The surface this nanobody covers is a small, mostly helical patch on a bacterial radical SAM protein. One helix presents phenylalanines among glutamates and other polar side chains, and beside it a second helix ends in two lysines and an asparagine before running into a loop.

The target sequence, which may be a single domain of the protein: MAMIVDEQKLHTIIARPEPLPEPGTLSRAGKVFFVGGNLPVHETLETMFESFSMESTDLFHLSFGTHDDFFRGEEMARQIKKNFNVRLMGKIPYPAPAHTIERAYAAGVDMLDISAADMDSASPDERRSVRQDFRDSLAAAVRLLPRWSTASTLVLGAEPPATVMNDIDILLNAGVVPLVTLTTSASPYRSGDVAAVFAHLGSGWERHHATMKPFLPLISLTTPLVLAEKAGRLQSVINRIHDRHLLATSDLRRHLRVVPAKDSLDSAGL

The starting nanobody: DVQLVESGGGLVQPGGSLRLSCAASESISGVKILAWYRQGPGEQRELVAVISRSDLTAYADSVKGRFTISRDNAKNMVYLLMSNLRPEDTAVYYCNRKDGTPWGQGTQVTVSS

In silico complex, binder last:
């Protein structure tokens, strides 16, 4: 399926770049339910199930957090897959060894994003070292996971557009789905540069016949890309997750009374 | 392909109670989400209650505190215990997998004085 840049969504995303929710939070945006893997599993599942029953969700996005959080993230993944009929995407923000990747997949993760956490404050030497370690980790994931189930997120603004476009090609050639987000620290963006990066991303997915359907809820939320057959008639719906601080703290019991329907609106591009 | 048959409906006075039953033709132990729906006269079918494989539950706001969903995997049964019934609870009640097809015949619940 071909995806093209929608100018309305482009303007919206450039005007207010929104990073993905932090690990350790529970939130919804569009058709995506973002789950911090270090949260208390039982209480988090109760909150998720009530919210899921009120609004449709097409994708769970589970952040595994740090090395220390991985074991709890595994259990969260298993419980999500036991209780919900929805695809699960995991995020590991460090170069994971093969056994960690195997465990994430065995826990029920359908797609795995292996990409650095915020590197805005890192030196160029630190970034270079980290890129090599991630390449090895991604190669292991491609061998262990189904075709096109491994992803890596590139951050535009942390790197210049030409570097991001080159890295898109490198990832695709390695059998990894490239994803792109914008950092808030590089605002304001030039719309031409952002459009060129996303056009390159969309054409790259098509040229390599990457399986993009599982990622569409996230792509619709985080990028100006839309399916070509719907371009020009889609309304970008930016869901605002009114996170009542439900799971940012360790005290979920005070928030286990009826979780209100989110004020967020369904943001899925149509 | 699990077939689900509803029963236990009837006529009841306001404030009364009923227990609806849903018998499955096959094991439900692997079914992730089971649900009760209802459809009032001239209305669209609406979700009433859901239960997960791990017995997580959620309810429509209109029935919270009055209705209780449960599942018995050993008997292949799903139940809806309805208490403090109101005239607006009058509907045909259906049991299904969440977002599942096909629908059964349902069981009629009528709440009237």
């Amino acid at each position: 399926m071909a995806m093209i840049v929608d100018e309305q969504k482009l303007h919206t995303i450039i005007a207010r770049p929104e990073p993905l929710p932090e690990p350790g939070t529970l939130s919804r945006a569009g058709k995506v339910f973002f789950v911090g893997g270090n949260l208390p599993v039982h209480e988090t599942l109760e909150t998720m199930f009530e919210s899921f029953s009120m609004e449709s969700t097409d994708l769970f996005h589970l952040s595994f957090g740090t090395h220390d959080d991985f074991f709890r993230g595994e259990e969260m993944a298993r419980q999500i897959k036991k209780n919900f009929n929805v695809r699960l995407m995991g995020k590991i923000p460090y170069p994971a060894p093969a056994h960690t990747i195997e465990r994430a997949y065995a826990a029920g993760v359908d797609m795995l994003d292996i990409s650095a956490a915020d590197m805005d404050s890192a030196s160029p030497d630190e970034r270079r070292s980290v890129r090599q370690d991630f390449r090895d980790s991604l190669a292991a994931a491609v061998r262990l996971l189904p075709r096109w189930s491994t992803a890596s997120t590139l951050v535009l603004g942390a790197e210049p557009p030409a570097t991001v476009m080159n890295d898109i090609d490198i990832l695709l050639n390695a059998g990894v789905v490239p994803l792109v987000t914008l950092t808030t620290s590089a605002s304001p963006y030039r719309s031409g540069d952002v459009a060129a990066v996303f056009a390159h991303l969309g054409s790259g997915w098509e040229r390599h016949h990457a399986t993009m359907k599982p990622f569409l809820p996230l792509i619709s939320l985080t990028t100006p890309l839309v399916l070509a057959e719907k371009a020009g008639r889609l309304q970008s719906v930016i869901n605002r997750i009114h996170d009542r601080h439900l799971l940012a703290t360790s005290d979920l019991r005070r928030h286990l009374r009826v979780v209100p329907a989110k004020d967020s609106l369904d943001s899925a591009g149509l | 392909d699990v077939q689900l048959v509803e029963s236990g409906g009837g006529l009841v006075q306001p404030g009364g109670s009923l227990r609806l039953s849903c018998a499955a033709s096959e094991s439900i132990s692997g079914v992730k989400i089971l649900a009760w729906y209802r459809q009032g006269p001239g209305e669209q079918r609406e979700l009433v209650a859901v239960i997960s494989r791990s017995d997580l539950t959620a309810y429509a706001d209109s029935v919270k505190g009055r209705f209780t969903i449960s599942r018995d995997n050993a008997k292949n049964m799903v139940y809806l215990l309805m208490s403090n019934l109101r005239p607006e609870d009058t509907a045909v009640y259906y049991c299904n997998r969440k977002d599942g097809t096909p629908w059964g015949q349902g069981t009629q619940v009528t709440v009237s004085s």

Residues are numbered sequentially along each chain, not by an antibody scheme. Every structure and binding outcome here is a prediction, with no affinity measurement behind it.

At the outset, the binder's CDR2 loop lies across the target's Phe49 and Asn83. From CDR1, Lys32 hydrogen-bonds to the target backbone at Lys81 and Phe84, while the framework's Lys64 forms a salt bridge with target Glu50. This design is the current lead until a mutant outranks it.

The first mutant is Ser54Thr/Ala58Ser, both in CDR2. Ser54 hydrogen-bonds to target Asn83 through its side chain and backbone, and Ala58 rests against target Glu50. The pair is predicted to bind more weakly and is dropped. Thr54 keeps both bonds and adds contact with target Lys82, while Ser58 trades Glu50 for Phe49 and a hydrogen bond to target Ser53. These contacts do not explain the decline.

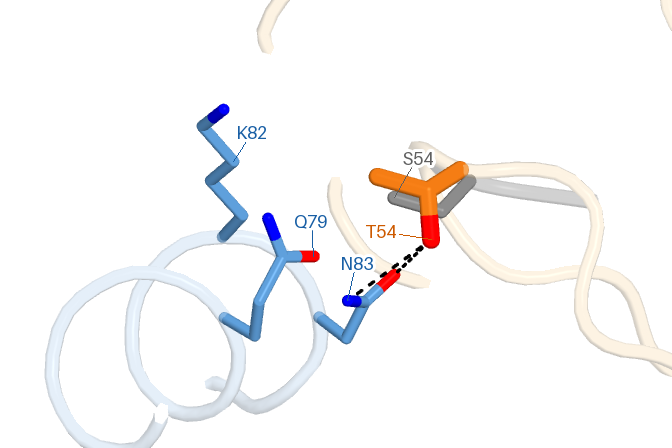
Ser54Thr beside target Gln79, Lys82 and Asn83, with the old side chain in gray, the new one in orange and target residues in blue. Each close-up shows one of several predicted models, with close polar atoms joined by dashes; the discussion ignores those that don't recur across predictions.

Ala58Leu/Lys98Ile enlarges the alanine next to target Glu50 and removes a CDR3 lysine that grazes target Phe52. Predicted binding is much weaker, and the model cannot place the binder reliably. Leucine may be too bulky against the helix, though the lysine replacement could also be responsible.

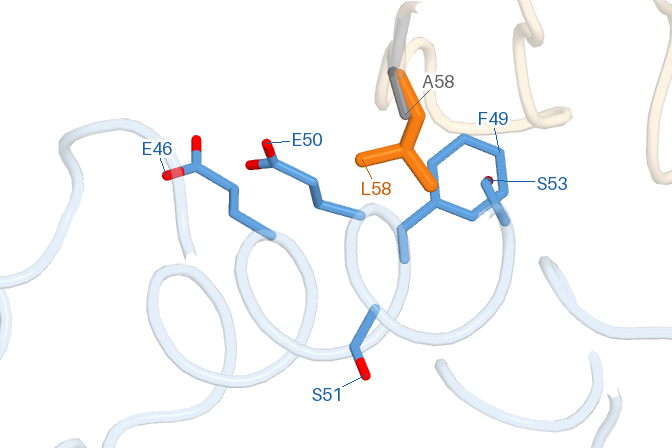
Ala58Leu overlaid on the current lead's pose, near target Glu46, Phe49, Glu50 and Ser53.

Ser52Ala/Ser54Asn/Leu56Ile/Thr57Ser reworks CDR2. Both serines hydrogen-bond to target Asn83, Leu56 sits against target Leu45, Glu46, Phe49 and Asn83, and Thr57 brushes Phe49. This mutant is predicted to bind far more weakly, with no dependable binding geometry. Losing the Ser52 hydroxyl is a plausible cause, but four replacements share the blame.

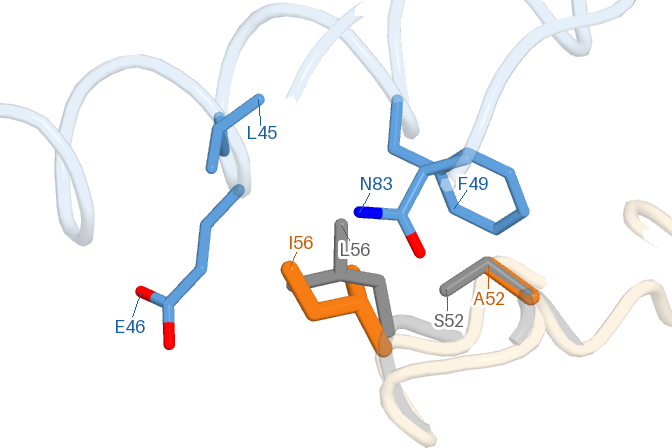
Leu56Ile and Ser52Ala overlaid on the current lead's pose, with target Leu45, Glu46, Phe49 and Asn83.

Arg53Leu/Leu56Phe changes that same leucine along with CDR2's Arg53, which lies against target Lys82 and bonds to Asn83 through its backbone. The mutant is predicted to bind more tightly and becomes the current lead. Phe56 keeps all the leucine's partners and also reaches target His42, while Leu53 still touches Lys82. The ring probably covers the helix more fully, and leucine can meet the lysine's hydrocarbon stem without bringing a like charge. Either replacement, or both, could supply the gain.

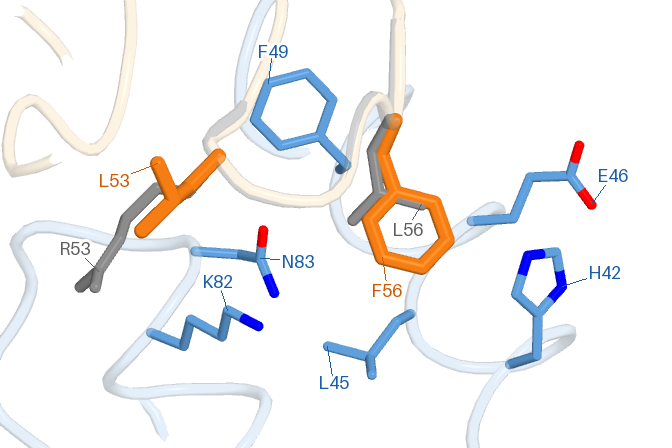
Leu56Phe and Arg53Leu, superimposed on the mutant's pose, with target His42, Leu45, Glu46, Phe49, Lys82 and Asn83.

Leu53Gln/Phe56Leu revisits the leucine on target Lys82 and the ring that reaches His42. Much weaker binding is predicted. Gln53 still meets Lys82, but Leu56 falls short of His42, and the binder's Lys32 loses its own contact with Lys82. Thinner packing at both spots is the likely cost.

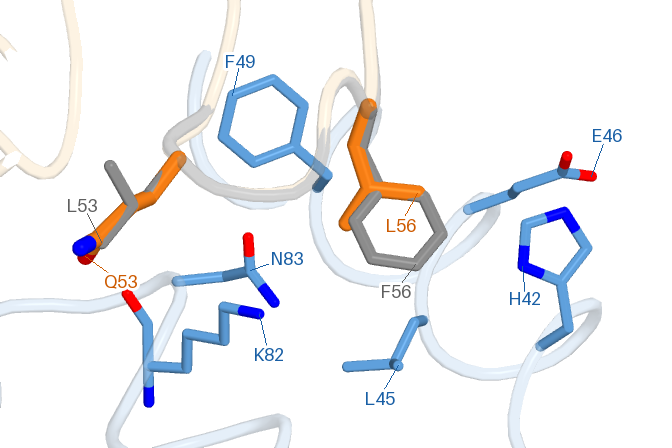
Phe56Leu and Leu53Gln, superimposed on the mutant's pose, with target His42, Leu45, Glu46, Phe49, Lys82 and Asn83.

Gly30Ser/Leu53Arg/Ser54Ala/Phe56Leu restores the original residues facing target Lys82 and the first helix. It also changes CDR1's Gly30, which has no consistent partner, and removes the Ser54 hydroxyl that bonds to target Asn83. The mutant is predicted to bind far more weakly, and its placement is uncertain. Since the starting design docks with Arg53 and Leu56, suspicion falls on the missing hydroxyl or the altered glycine.

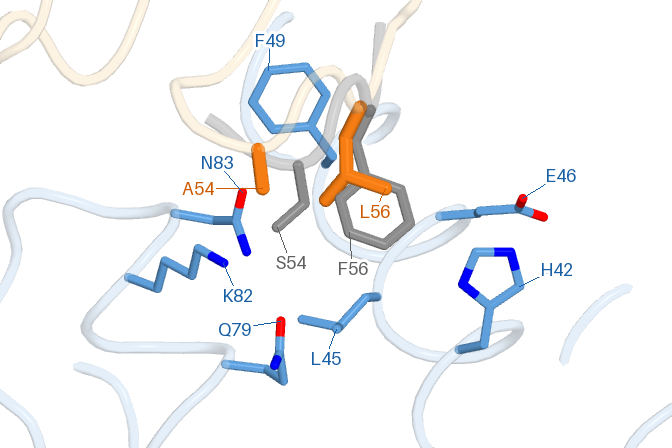
Phe56Leu and Ser54Ala near target His42, Leu45, Glu46, Phe49, Lys82 and Asn83.

Ile51Met replaces a CDR2 residue that only skims target Phe49. On its own, it is predicted to bind more weakly. Methionine makes the same marginal contact, but the binder shifts on the target, suggesting that this position helps set how the loop sits.

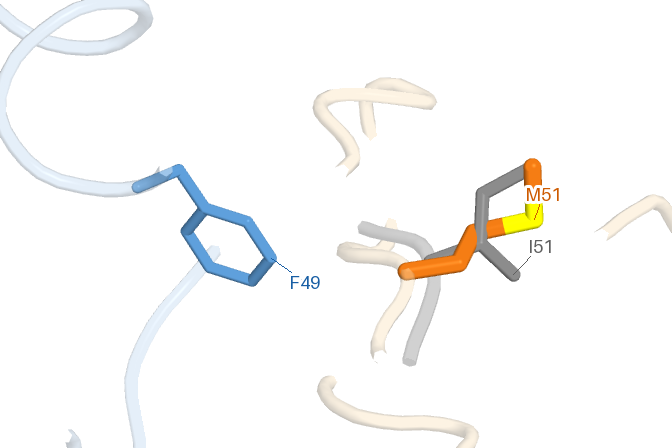
Ile51Met beside target Phe49.

Arg97Ser shortens a CDR3 side chain with no lasting target contact. Predicted binding is essentially unchanged, and the current lead stays. Ser97 finds no partner either, and a new hydrogen bond from the binder's Asp99 to target Asn85 brings no evident benefit.

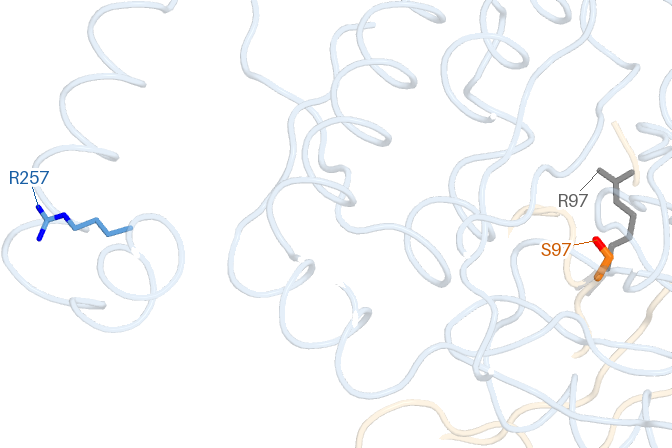
Arg97Ser with target Arg257.

Ile33Met/Ile51Leu pairs the residue skimming target Phe49 with a CDR1 isoleucine that lies against target Phe49 and Phe52. The prediction is for weaker binding. Met33 extends to target Phe84 and Leu51 remains peripheral, while the binder again moves. Accommodating the longer methionine might cost more than its extra contact returns, but the two replacements cannot be separated.

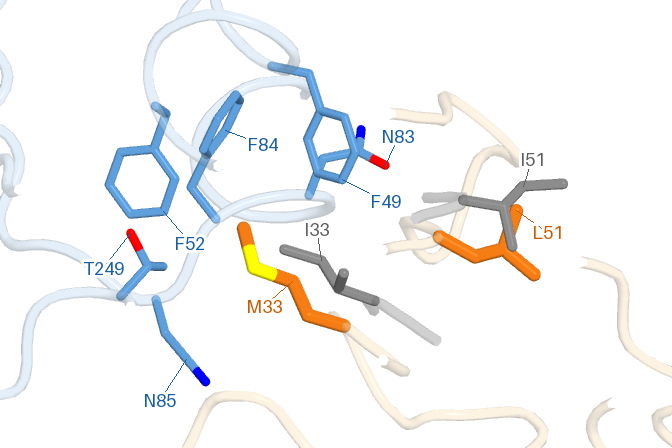
Ile33Met and Ile51Leu near target Phe49, Phe52, Asn83 and Phe84.

Ile51Phe/Ser52Ile/Phe56Tyr/Tyr59Phe alters two central CDR2 residues, the serine bonded to target Asn83 and the ring on the helix. The other two lightly touch target Phe49 and Met54, respectively. This mutant is predicted to bind much more weakly and finds no convincing pose. Isoleucine cannot make the Ser52 side-chain bond and may crowd the site, although the other replacements could contribute.

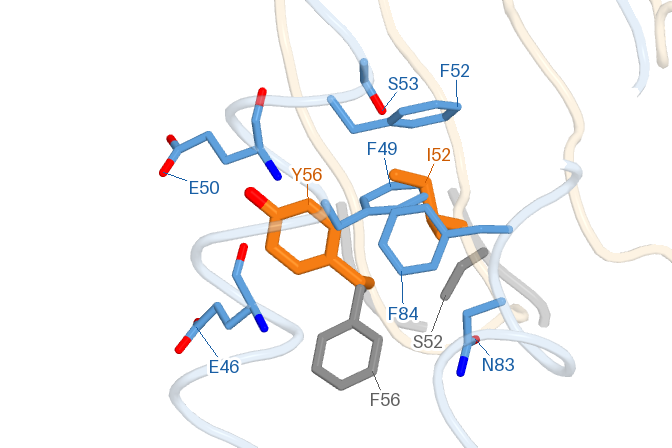
Phe56Tyr and Ser52Ile overlaid on the current lead's pose, with target Glu46, Phe49, Glu50 and Asn83.

Val50Thr swaps a methyl for a hydroxyl on a CDR2 residue touching target Phe49. It is predicted to bind more tightly and takes over as the current lead. Threonine, nearly the same shape as valine, keeps the Phe49 contact and adds a hydrogen bond to target Ser53. That bond is the likely source of this gain.

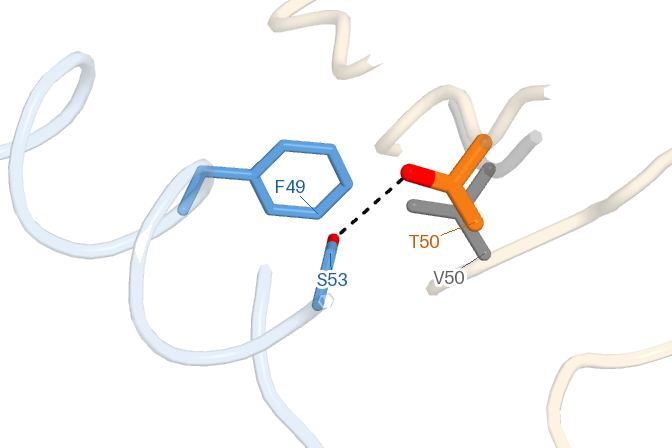
Val50Thr beside target Phe49 and Ser53.

Ile33Glu/Thr50Val/Ser54Gln/Phe56Leu changes the binder residues facing, in order, the target's two helix phenylalanines, Ser53, Asn83 and the His42 end of the helix. Predicted binding weakens sharply. Gln54 bonds to target Gln79 and Asn83, but the bond to target Ser53 disappears and Leu56 misses His42 and Glu46. The binder's Leu53 and Ala58 also lose contacts. Glu33 puts a charge against aromatic rings, which probably adds to the cost.

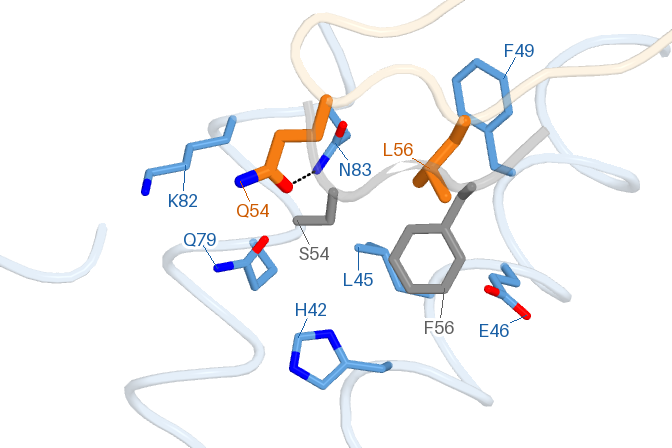
Phe56Leu and Ser54Gln among target His42, Leu45, Glu46, Phe49, Gln79, Lys82 and Asn83.

Thr50Ala/Ile51Trp/Ser52Ala/Leu53Arg removes the hydroxyls bonded to target Ser53 and Asn83, enlarges the residue skimming Phe49, and returns arginine to target Lys82. Far weaker binding is predicted, without a trustworthy pose. The Ser52 bond is again missing, though tryptophan could also distort the loop.

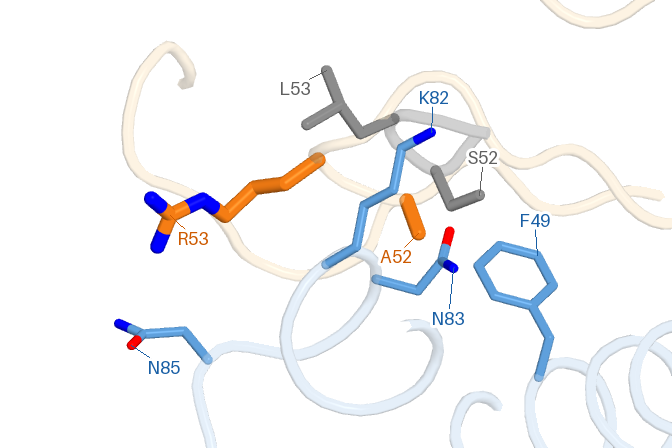
Ser52Ala and Leu53Arg near target Phe49, Lys82, Asn83 and Asn85.

Gly30Asn/Thr50Val/Leu53Arg/Phe56Leu changes the noncontacting glycine and restores the starting residues opposite target Ser53, Lys82 and the His42 end of the helix. It is predicted to bind much more weakly. Asn30 has no stable partner, the Ser53 bond and His42 contact are gone, and the binder shifts. Undoing the earlier gains could account for the result without implicating Asn30.

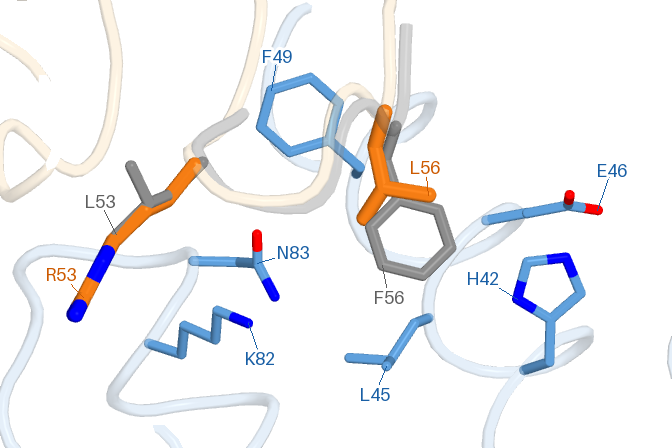
Phe56Leu and Leu53Arg with target His42, Leu45, Glu46, Phe49, Lys82 and Asn83.

Thr50Phe/Ser54Thr/Thr57Lys/Ala58Val enlarges four CDR2 residues. Thr50 and Ser54 bond to target Ser53 and Asn83, Thr57 grazes Phe49, and Ala58 now touches Phe49 and Glu50. The model predicts far weaker binding and cannot settle on an arrangement. The loop probably lies too close to the target for so much added bulk.

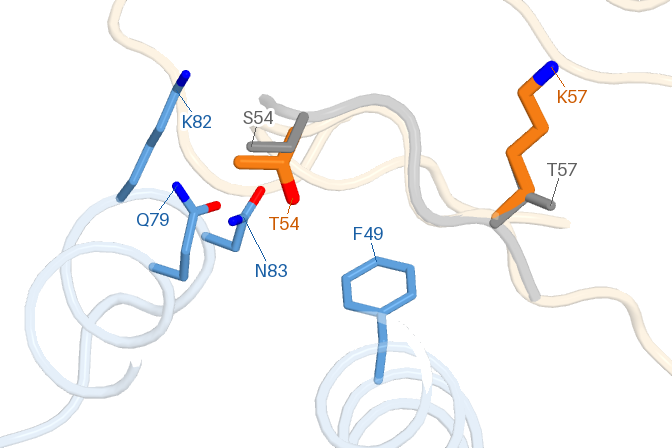
Ser54Thr and Thr57Lys overlaid on the current lead's pose, with target Phe49, Gln79, Lys82 and Asn83.

Gly30Asn/Ile33Gln/Thr50Ala/Ile51Leu changes the free glycine, the isoleucine on target Phe49 and Phe52, the threonine bonded to target Ser53, and the isoleucine skimming Phe49. The combination is predicted to bind more tightly and becomes the current lead. Gln33 gives up Phe52 but keeps Phe49 and hydrogen-bonds to the backbone of target Asn83. Ala50 stays on Phe49 without the bond to target Ser53, which the framework's Leu47 now touches. Asn30 and Leu51 add no contacts. A neutral amide reaching the backbone may suit position 33, and a smaller residue 50 may allow a closer fit, but no single replacement can be credited.

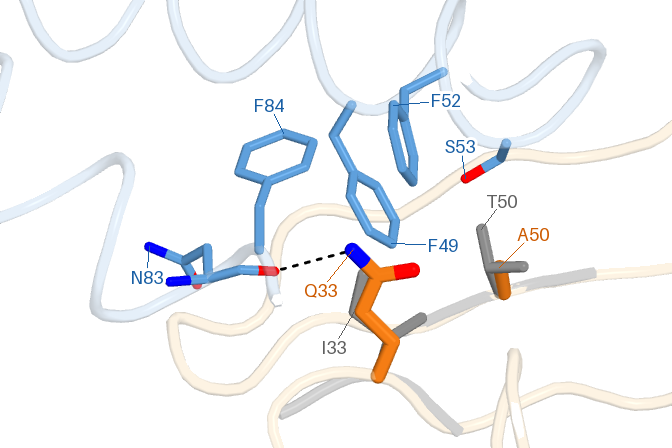
Ile33Gln and Thr50Ala, superimposed on the mutant's pose, with target Phe49, Phe52, Ser53, Asn83 and Phe84.

Tyr59Trp enlarges a CDR2 ring that just reaches target Met54. The mutant is predicted to bind more weakly and is set aside. Tryptophan's contact is equally slight, so the interface offers no clear explanation.

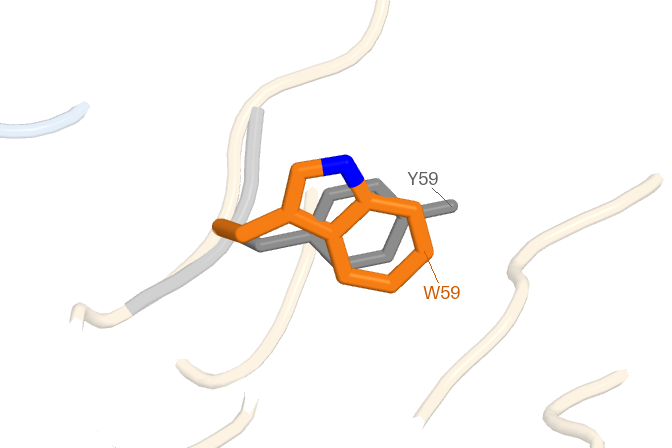
Tyr59Trp, superimposed on the mutant's pose, with no target residue close enough to be drawn.

The best design overall differs from the start by Gly30Asn/Ile33Gln/Val50Ala/Ile51Leu/Arg53Leu/Leu56Phe. It is predicted to bind far more tightly than the starting nanobody, with a confidently modelled interface.

Its sequence: DVQLVESGGGLVQPGGSLRLSCAASESISNVKQLAWYRQGPGEQRELVAALSLSDFTAYADSVKGRFTISRDNAKNMVYLLMSNLRPEDTAVYYCNRKDGTPWGQGTQVTVSS

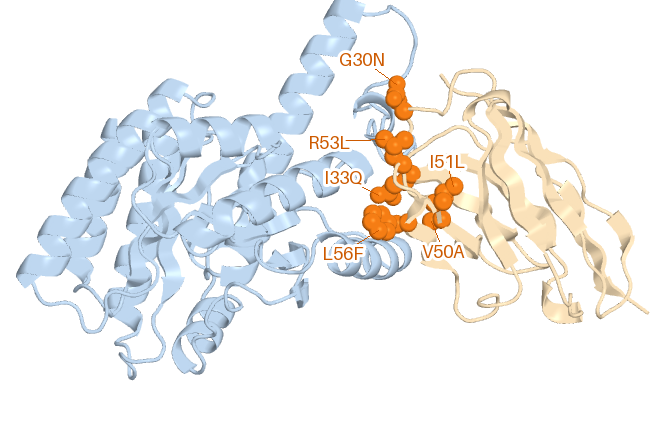
The whole final complex, with the target in pale blue, the binder in pale orange and side chains that differ from the start as orange spheres.

The predictions favor a binder that covers target Phe49 and surrounds target Asn83 with hydrogen bonds. On the binder, that means small hydroxyl side chains at 52 and 54, phenylalanine at 56 stretching toward target His42, and leucine at 53 against target Lys82. Every mutant that gives up one of these fares worse, though always with other replacements present. Position 50 does well with threonine, or with alanine in a design whose Gln33 reaches the target backbone. Lys32 and Lys64 provide polar anchors throughout the best design's interface, but neither is tested by replacement.

The same predictions argue against extra bulk at binder positions 50, 52 and 58, and more tentatively against a negative charge at 33. Most of that evidence comes from combined replacements, whereas methionine at 51 and tryptophan at 59 each weaken predicted binding alone. What this patch appears to reward is a close-fitting CDR2, with small residues where it meets the target and one aromatic ring lying along the helix.